# Design review: a nanobody against an Oxalobacteraceae histidine kinase

An arginine on a helix was the most distinctive residue of this site on a histidine kinase from Oxalobacteraceae. It offered a charged tip for polar partners and a long aliphatic stem for packing, near a hydrophobic patch of strand residues. Every structure and outcome described here was computed, and nothing about binding was measured.

Target sequence: MRKMKSLFAMLGLMAVFSCATAADRGSADDAVALVKKGISLMQKSGKDNLIQEVNGKNPQVLDRDLYLSVWDLKANVLAHGANARMVGKDIIDLKDADGKAFMKEIVTKAASSNSGWVDYKWVDPISKEIQPKSAYFEKVNDTIVSSGYYKAK

Starting nanobody: QVQLQESGGGLVQAGGSLRLSCAASGRTISAYDVGWFRQAPGKEREFVAAIMAMISFTNYADSVKGRFTISRDNAKNTVYLQMNSLKPEDTAVYYCAADSWSGPPGEYDYWGQGTQVTVSS

Folding the sequences together gives this model.
């Protein structure tokens, strides 16, 4: 079902407390849109700028519970919108809670298809629990940009 | 809300070992980055070690590398700090803390009450 917090501008003359609530969670389409936005920023202003925006949690690269991850083609973490301690880690051998080597899958798919989806389990920023996540990724040159939505709820 | 409780502190002779425990309740501890911090009298609180959410990546302060090991036991919902080759300079109150990722990177938003470690010569 829907639980909404008010994020919208008001209609009419009345003040801030007449706002409609919005969903806390991004959808699959929202995840793709956020990746495309990150790629657009990278193409417009360079890879170092995208990394800086993501690691700094700039709102323009966040959307509700969605955040960006940026990797090189060897699965080194260049940016992580939810946890800066990931930056600089080589995660090619990382396994999720079910033992899935999801980074190997992402790197392999990115090499053959440039983009795709991968399912794995990860910490959910809303529930603070490990939840199933579906992540969209897209390779541009030597860089992979990804965002995922959580299937919990 | 995650609640954290440290235990395992005490008095130990230099060169000895202690294992601190950080037991979590209310939430699954592996969903959080968990860190150990310490504060000696008259000094600022300092980072000791951390273990990342979901994965076994760990980070250590230079002063404890090779002597301290952080680990996580998901079945017991507990994070440990194994402290070996203890020195008098390790004397401090040790705190565990959890980062829920709701604030700036590296800001821990849940804290335990601390456990005293005293290393005598």
């Amino acid at each position: 079902m829907r639980k909404m917090k008010s994020l919208f501008a008001m209609l009419g003359l009345m003040a801030v407390f007449s706002c409609a609530t919005a969903a806390d969670r991004g959808s699959a389409d929202d995840a793709v849109a956020l990746v495309k936005k990150g790629i657009s920023l990278m193409q417009k202003s360079g890879k170092d700028n995208l990394i800086q925006e993501v690691n700094g949690k700039n709102p323009q690269v966040l959307d509700r519970d969605l955040y960006l991850s940026v990797w090189d083609l060897k699965a080194n973490v260049l940016a992580h919108g939810a946890n800066a301690r990931m930056v600089g880690k080589d995660i090619i051998d990382l396994k999720d809670a079910d033992g899935k080597a999801f980074m190997k899958e992402i790197v392999t798919k990115a090499a053959s298809s440039n983009s795709g989806w991968v399912d794995y389990k990860w910490v959910d920023p809303i529930s603070k629990e490990i939840q199933p996540k579906s992540a969209y990724f897209e390779k541009v040159n030597d860089t992979i940009v990804s965002s995922g939505y959580y299937k919990a709820k | 809300q995650v609640q954290l409780q440290e235990s395992g502190g005490g008095l130990v002779q230099a060169g000895g070992s202690l294992r601190l425990s950080c037991a979590a309740s209310g939430r699954t501890i592996s969903a959080y980055d968990v860190g150990w911090f310490r504060q000696a009298p008259g000094k600022e609180r300092e980072f000791v070690a951390a273990i990342m959410a979901m994965i076994s990546f760990t980070n250590y302060a230079d002063s404890v590398k090779g002597r301290f090991t952080i680990s996580r036991d998901n079945a017991k919902n507990t994070v440990y700090l194994q402290m070996n080759s203890l020195k008098p300079e390790d004397t401090a109150v040790y705190y565990c803390a959890a980062d829920s990722w709701s604030g700036p990177p590296g800001e821990y938003d849940y804290w335990g009450q601390g456990t005293q470690v005293t290393v005598s010569s």

Numbering runs sequentially along each chain and follows no antibody scheme. In the starting model, target Arg85 formed salt bridges with binder Asp33 and Asp99 and a hydrogen bond with binder Tyr108. The nanobody's CDR2 lay across target Met86, Leu94, Trp122, Val123 and Ile130, while its Trp101, in CDR3, rested against target Ala82, Asn83 and Val123. Each mutant was built on, and compared with, the incumbent, meaning the best design up to that point.

## D33N

D33N, in CDR1, was predicted to be deleterious. Binder Asp33 had paired with target Arg85 and hydrogen-bonded to target Asn83, and the mutant could not be placed with confidence. Asparagine keeps the shape of aspartate without its charge, so the lost salt bridge was the likely cause. The starting design remained the incumbent.

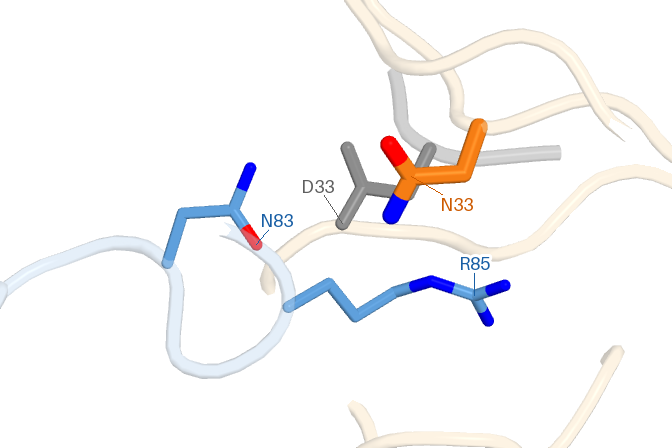
D33N beside target Asn83 and Arg85, with the old side chain in gray, the new one in orange and target residues in blue. Here and below, any dashes link polar atoms that lie close in one sampled model; the discussion ignores those that don't recur across predictions.

## A31R and S100Q

Together, A31R and S100Q were predicted to be deleterious and were dropped. Binder Ala31 had sat against target Val123, and the backbone of binder Ser100 had hydrogen-bonded to target Lys128. No reliable pose emerged. A long, charged arginine may have fitted poorly against the valine, but neither replacement was tested alone.

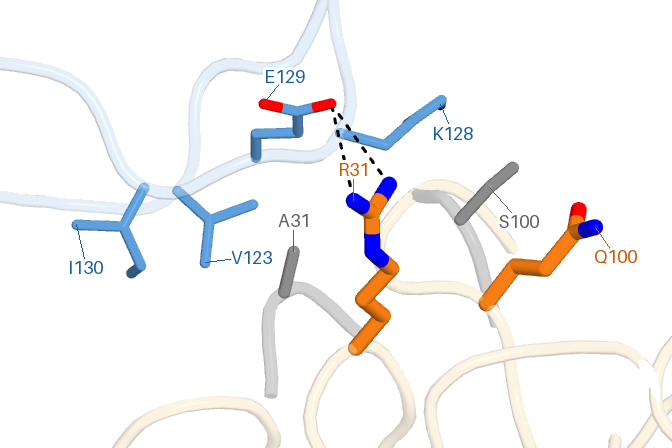
A31R and S100Q with target Val123, Lys128, Glu129 and Ile130.

## D33H and S100G

The mutant carrying D33H and S100G was also predicted to be deleterious, and the incumbent stood. Its binding mode was uncertain. Histidine removed the negative charge facing target Arg85, while glycine may have loosened the stretch of backbone bonded to target Lys128. Either could have contributed.

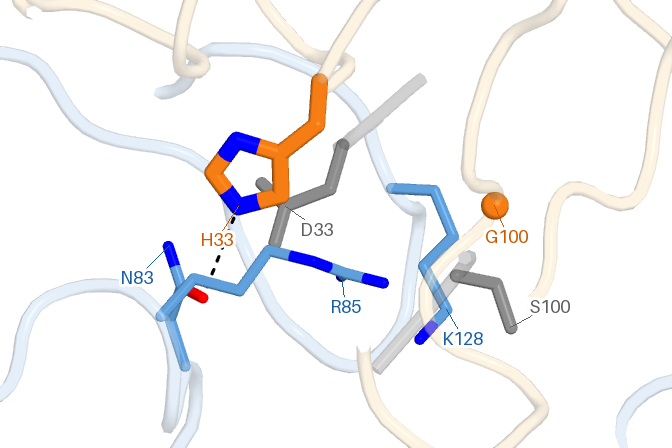
D33H and S100G with target Asn83, Arg85 and Lys128.

## T28H and P105W

T28H with P105W was predicted to be neutral and was not kept. Binder Thr28 had hydrogen-bonded to target Glu129, whereas histidine found no steady partner. Binder Pro105 had rested on target Ala84, and tryptophan only grazed target Asn55, Lys57 and Ala84. Elsewhere, binder Ser100 lost its bond to target Lys128, but binder Asn59 gained one to target Lys89 and binder Asp99 packed against target Arg85. These changes may have cancelled out.

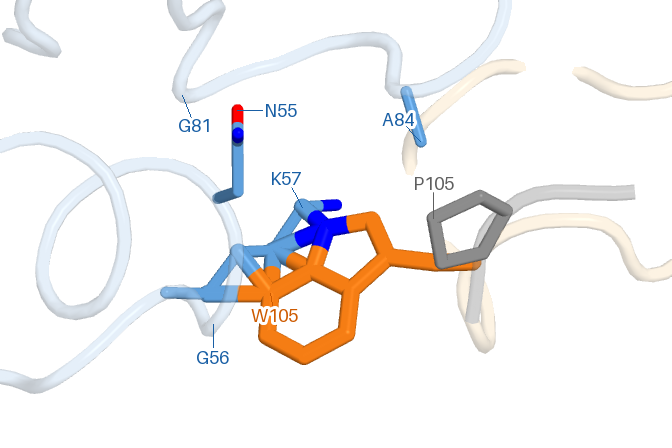
P105W near target Asn55, Lys57 and Ala84, with the old binder laid onto the new pose.

## I55F and F57T

In CDR2, the pair I55F and F57T was predicted to be deleterious and was set aside. Binder Ile55 had contacted target Leu94 and Trp122, and binder Phe57 had covered target Lys89 and Ile91. The mutant had no dependable pose, so crowding at the first position and lost coverage at the second both remained possible explanations.

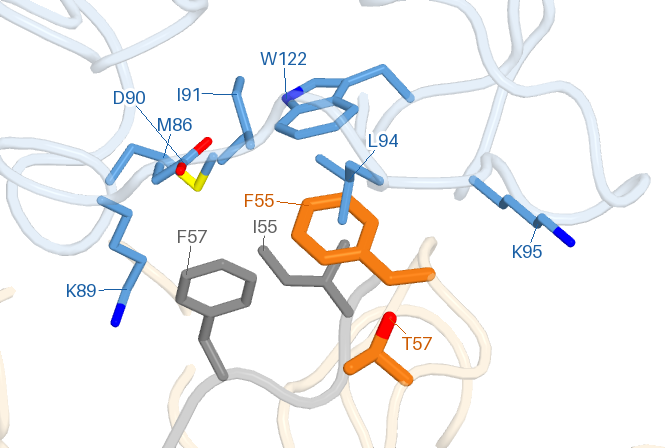
I55F and F57T with target Lys89, Ile91, Leu94 and Trp122.

## S30M and D33N

Combining S30M with D33N was predicted to be beneficial, and this mutant became the incumbent. Binder Ser30 had scarcely reached target Ile130, but methionine packed against it and against target Asp96 and Ala97. Binder Asn33 kept only a glancing contact with target Arg85.

Binder Ala31 gained contact with target Ile130, binder Ile55 reached target Met86, and the backbone of binder Trp101 bonded to target Asn83. The hydrogen bonds from binder Thr28 and Ser100 disappeared. Because D33N alone had been deleterious, the gain pointed to Met30, whose flexible, nonpolar side chain presumably covered surface beyond the reach of serine.

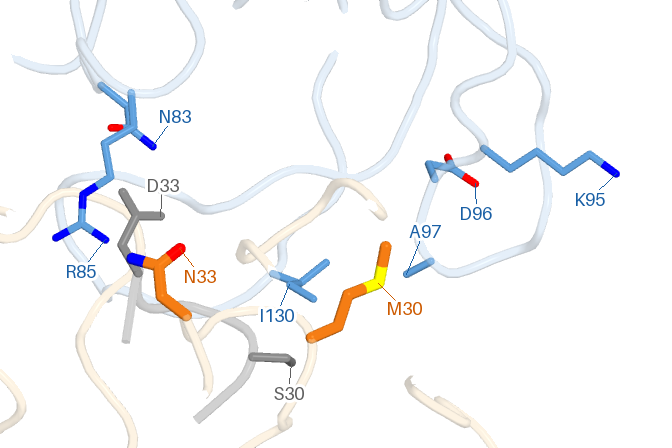
S30M and D33N with target Asn83, Arg85, Asp96, Ala97 and Ile130.

## N33L

N33L was predicted to be strongly deleterious, so asparagine stayed. Binder Asn33 had only brushed target Arg85, yet the leucine mutant had no convincing pose. That faint contact did not explain so large a loss, although a nonpolar branch may have been unwelcome beside the arginine's charge.

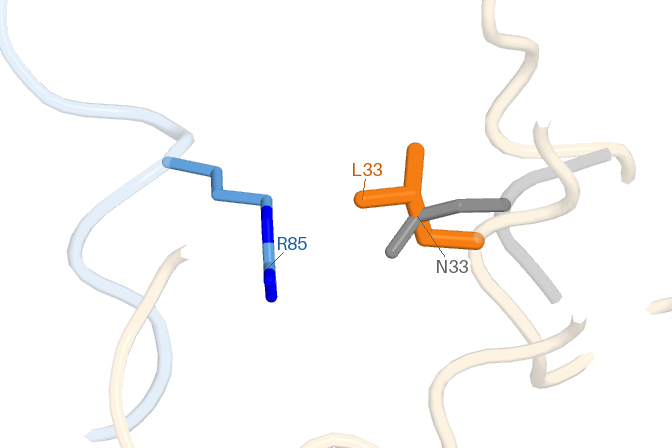
N33L beside target Arg85.

## M54S and P104E

M54S with P104E was predicted to be strongly deleterious and was discarded. Binder Met54 had spanned target Trp122, Val123 and Ile130, and the backbone of binder Pro104 had hydrogen-bonded to target Arg85. The mutant could not be positioned reliably. Serine was probably too small and polar for that patch, and removing proline may also have relaxed CDR3.

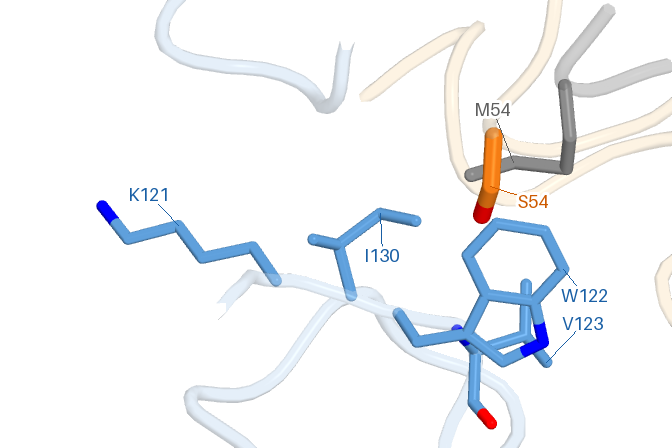
M54S with target Lys121, Trp122, Val123 and Ile130.

## F57L

On its own, F57L was predicted to be strongly deleterious, leaving the incumbent unchanged. Binder Phe57 had lain against target Lys89 and Asp90, and leucine gave no trustworthy pose. A flat ring can lie along a lysine's aliphatic stem, and the shorter, branched leucine apparently could not stand in for it.

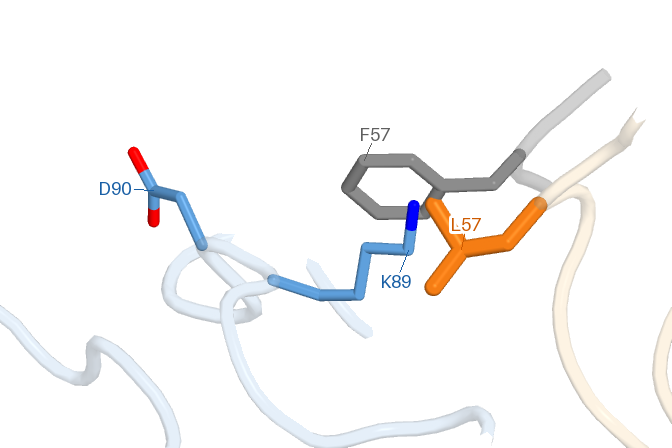
F57L with target Lys89 and Asp90.

## G106D

The CDR3 replacement G106D was predicted to be strongly deleterious and was rejected. Binder Gly106 had made marginal contact with target Arg85, and the mutant's placement was uncertain despite the complementary charge. The loop may have needed glycine's small size or backbone freedom, though the contacts did not establish this.

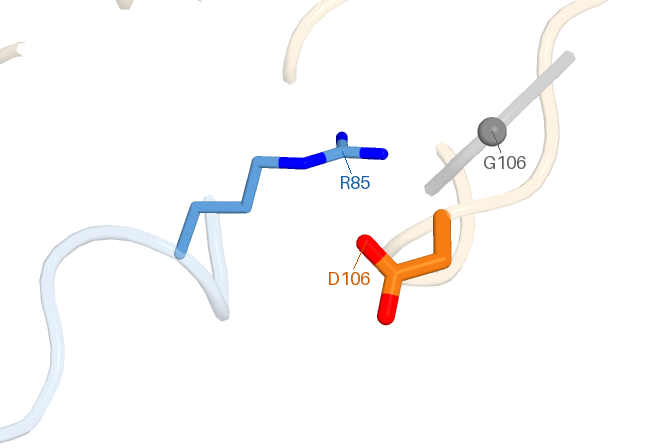
G106D beside target Arg85.

## M52W and I55F

The prediction for M52W with I55F was strongly deleterious, and neither was retained. Binder Met52 had packed against target Arg85 and Met86, and binder Ile55 against target Met86, Lys89 and Leu94. No credible complex resulted. Two bulky rings may have overfilled the space around target Met86, but their separate effects were unknown.

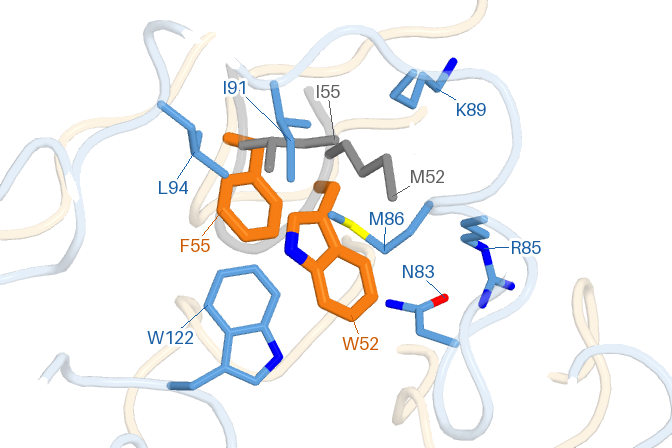
M52W and I55F with target Arg85, Met86, Lys89, Leu94 and Trp122.

## I55R and G103P

I55R with G103P was likewise predicted to be strongly deleterious and went no further. Its pose was unresolved. Arginine put a positive charge where binder Ile55 had met target Met86, Leu94 and the similarly charged Lys89. Proline, being rigid and lacking an amide hydrogen, may have disrupted the backbone hydrogen bond between binder Gly103 and target Arg85.

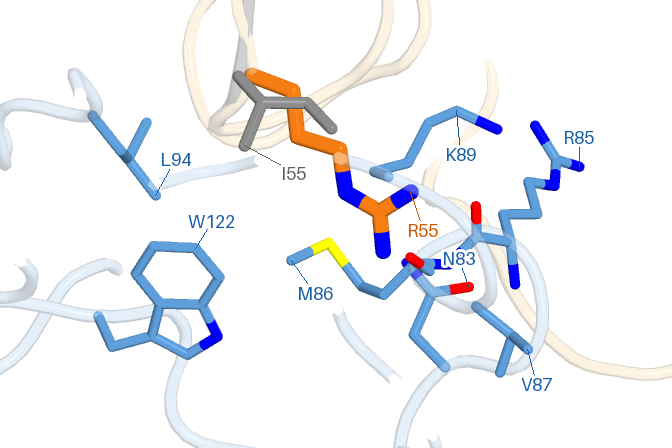
I55R near target Met86, Lys89 and Leu94, with the mutant laid onto the earlier design's pose.

## F57Y and P105E

F57Y with P105E was predicted to be strongly beneficial, and both entered the incumbent. Binder Tyr57 preserved the ring's packing against target Lys89 and added a hydrogen bond to the backbone of target Asp90, presumably through its hydroxyl. Binder Glu105 packed against target Arg85 as proline had done. Its charge may have helped, although no salt bridge appeared. Binder Met52 lost contact with target Met86. The new hydrogen bond was a plausible source of the gain, but no mutant isolated it.

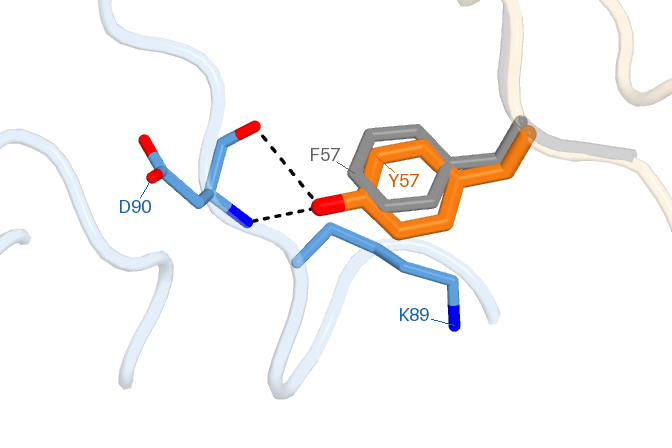
F57Y with target Lys89 and Asp90.

## G103H and P104Q

The adjacent replacements G103H and P104Q were predicted to be strongly deleterious and were not adopted. The backbone hydrogen bond from binder Gly103 to target Arg85 gave way to a faint touch from histidine, while binder position 104 skimmed that arginine both before and after. Binder Met52 regained target Met86, and binder Ile55 lost target Lys89. Replacing a glycine-proline pair probably altered the turn that presented the backbone to the arginine.

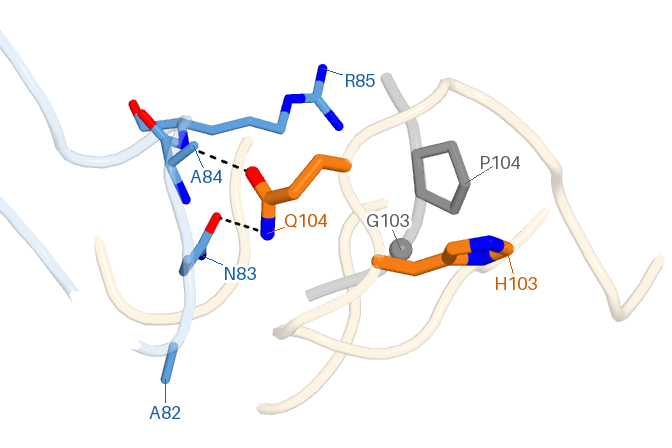
G103H and P104Q with target Ala82, Asn83, Ala84 and Arg85.

## S100W

The single replacement S100W was predicted to be beneficial and was carried forward. Binder Ser100 had hardly touched target Arg85, whereas tryptophan packed against target Val123 and Lys128. Binder Met52 also gained contact with target Lys89, and binder Ser102 with target Asn83. The broad indole likely buried the valine and the lysine's stem, a role less suited to the glutamine and glycine tried earlier in pairs.

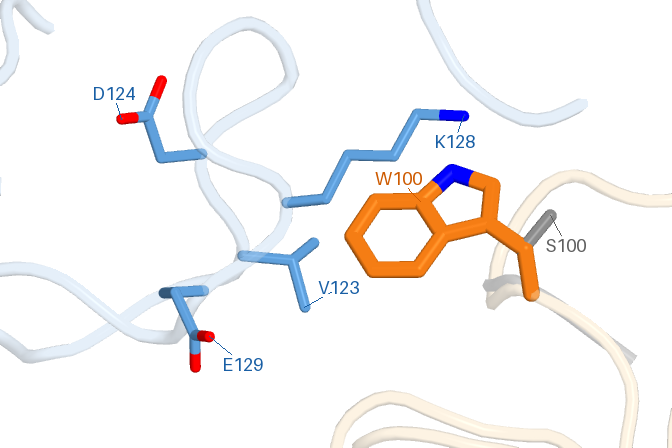
S100W with target Val123, Asp124, Lys128 and Glu129.

## S102Y and E105L

S102Y with E105L was predicted to be strongly deleterious, and the incumbent held. Binder Tyr102 traded serine's contact with target Asn83 for target Ala82 and Pro125, while binder Leu105 still lay against target Arg85. Binder Asp99 gained a salt bridge to that arginine, and binder Met52 lost target Lys89. These contacts did not readily explain the size of the loss, though removing glutamate's charge and adding tyrosine's bulk were both candidates.

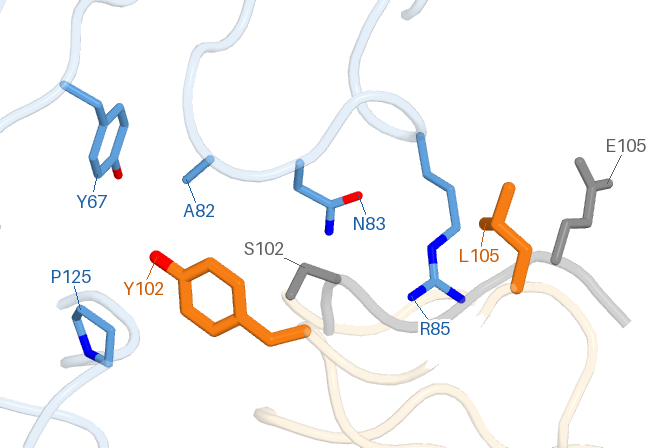
S102Y and E105L with target Ala82, Asn83, Arg85 and Pro125.

## S30M, D33N, F57Y, S100W and P105E together

The best design overall was the S100W mutant, which carried these five replacements. As a set they were predicted to be strongly beneficial relative to the start, and the interface was modelled with confidence.

Final nanobody: QVQLQESGGGLVQAGGSLRLSCAASGRTIMAYNVGWFRQAPGKEREFVAAIMAMISYTNYADSVKGRFTISRDNAKNTVYLQMNSLKPEDTAVYYCAADWWSGPEGEYDYWGQGTQVTVSS

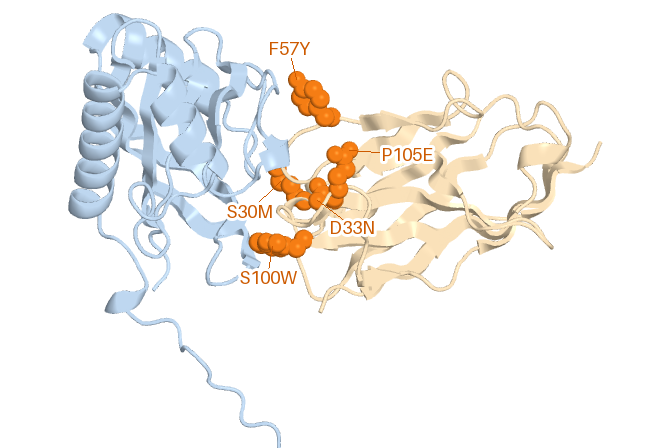
The whole final complex, with the target in pale blue, the binder in pale orange and side chains that differ from the start as orange spheres.

## What this target wanted from a binder

The predictions favored large nonpolar side chains over the target's Trp122, Val123 and Ile130 patch, supplied by binder Met30, Met54, Trp100 and Trp101. Support was most direct for Met30 and Trp100. Trp101 was never varied, and neither was binder Arg27, which formed a salt bridge with target Glu129 in the final model. Along target Lys89, the predictions favored an aromatic ring at binder position 57, with tyrosine also bonding to the target backbone.

Around target Arg85, they favored a polar or acidic residue at binder position 33 and a CDR3 that retained Gly103, Pro104 and Gly106, with Glu105 in the best combination. The clearest replacements to avoid were N33L, F57L and G106D, each tested alone. Evidence from pairs also argued against shrinking binder Met54, enlarging Met52 or Ser102, putting a ring or positive charge in place of Ile55, and exchanging Glu105 for leucine.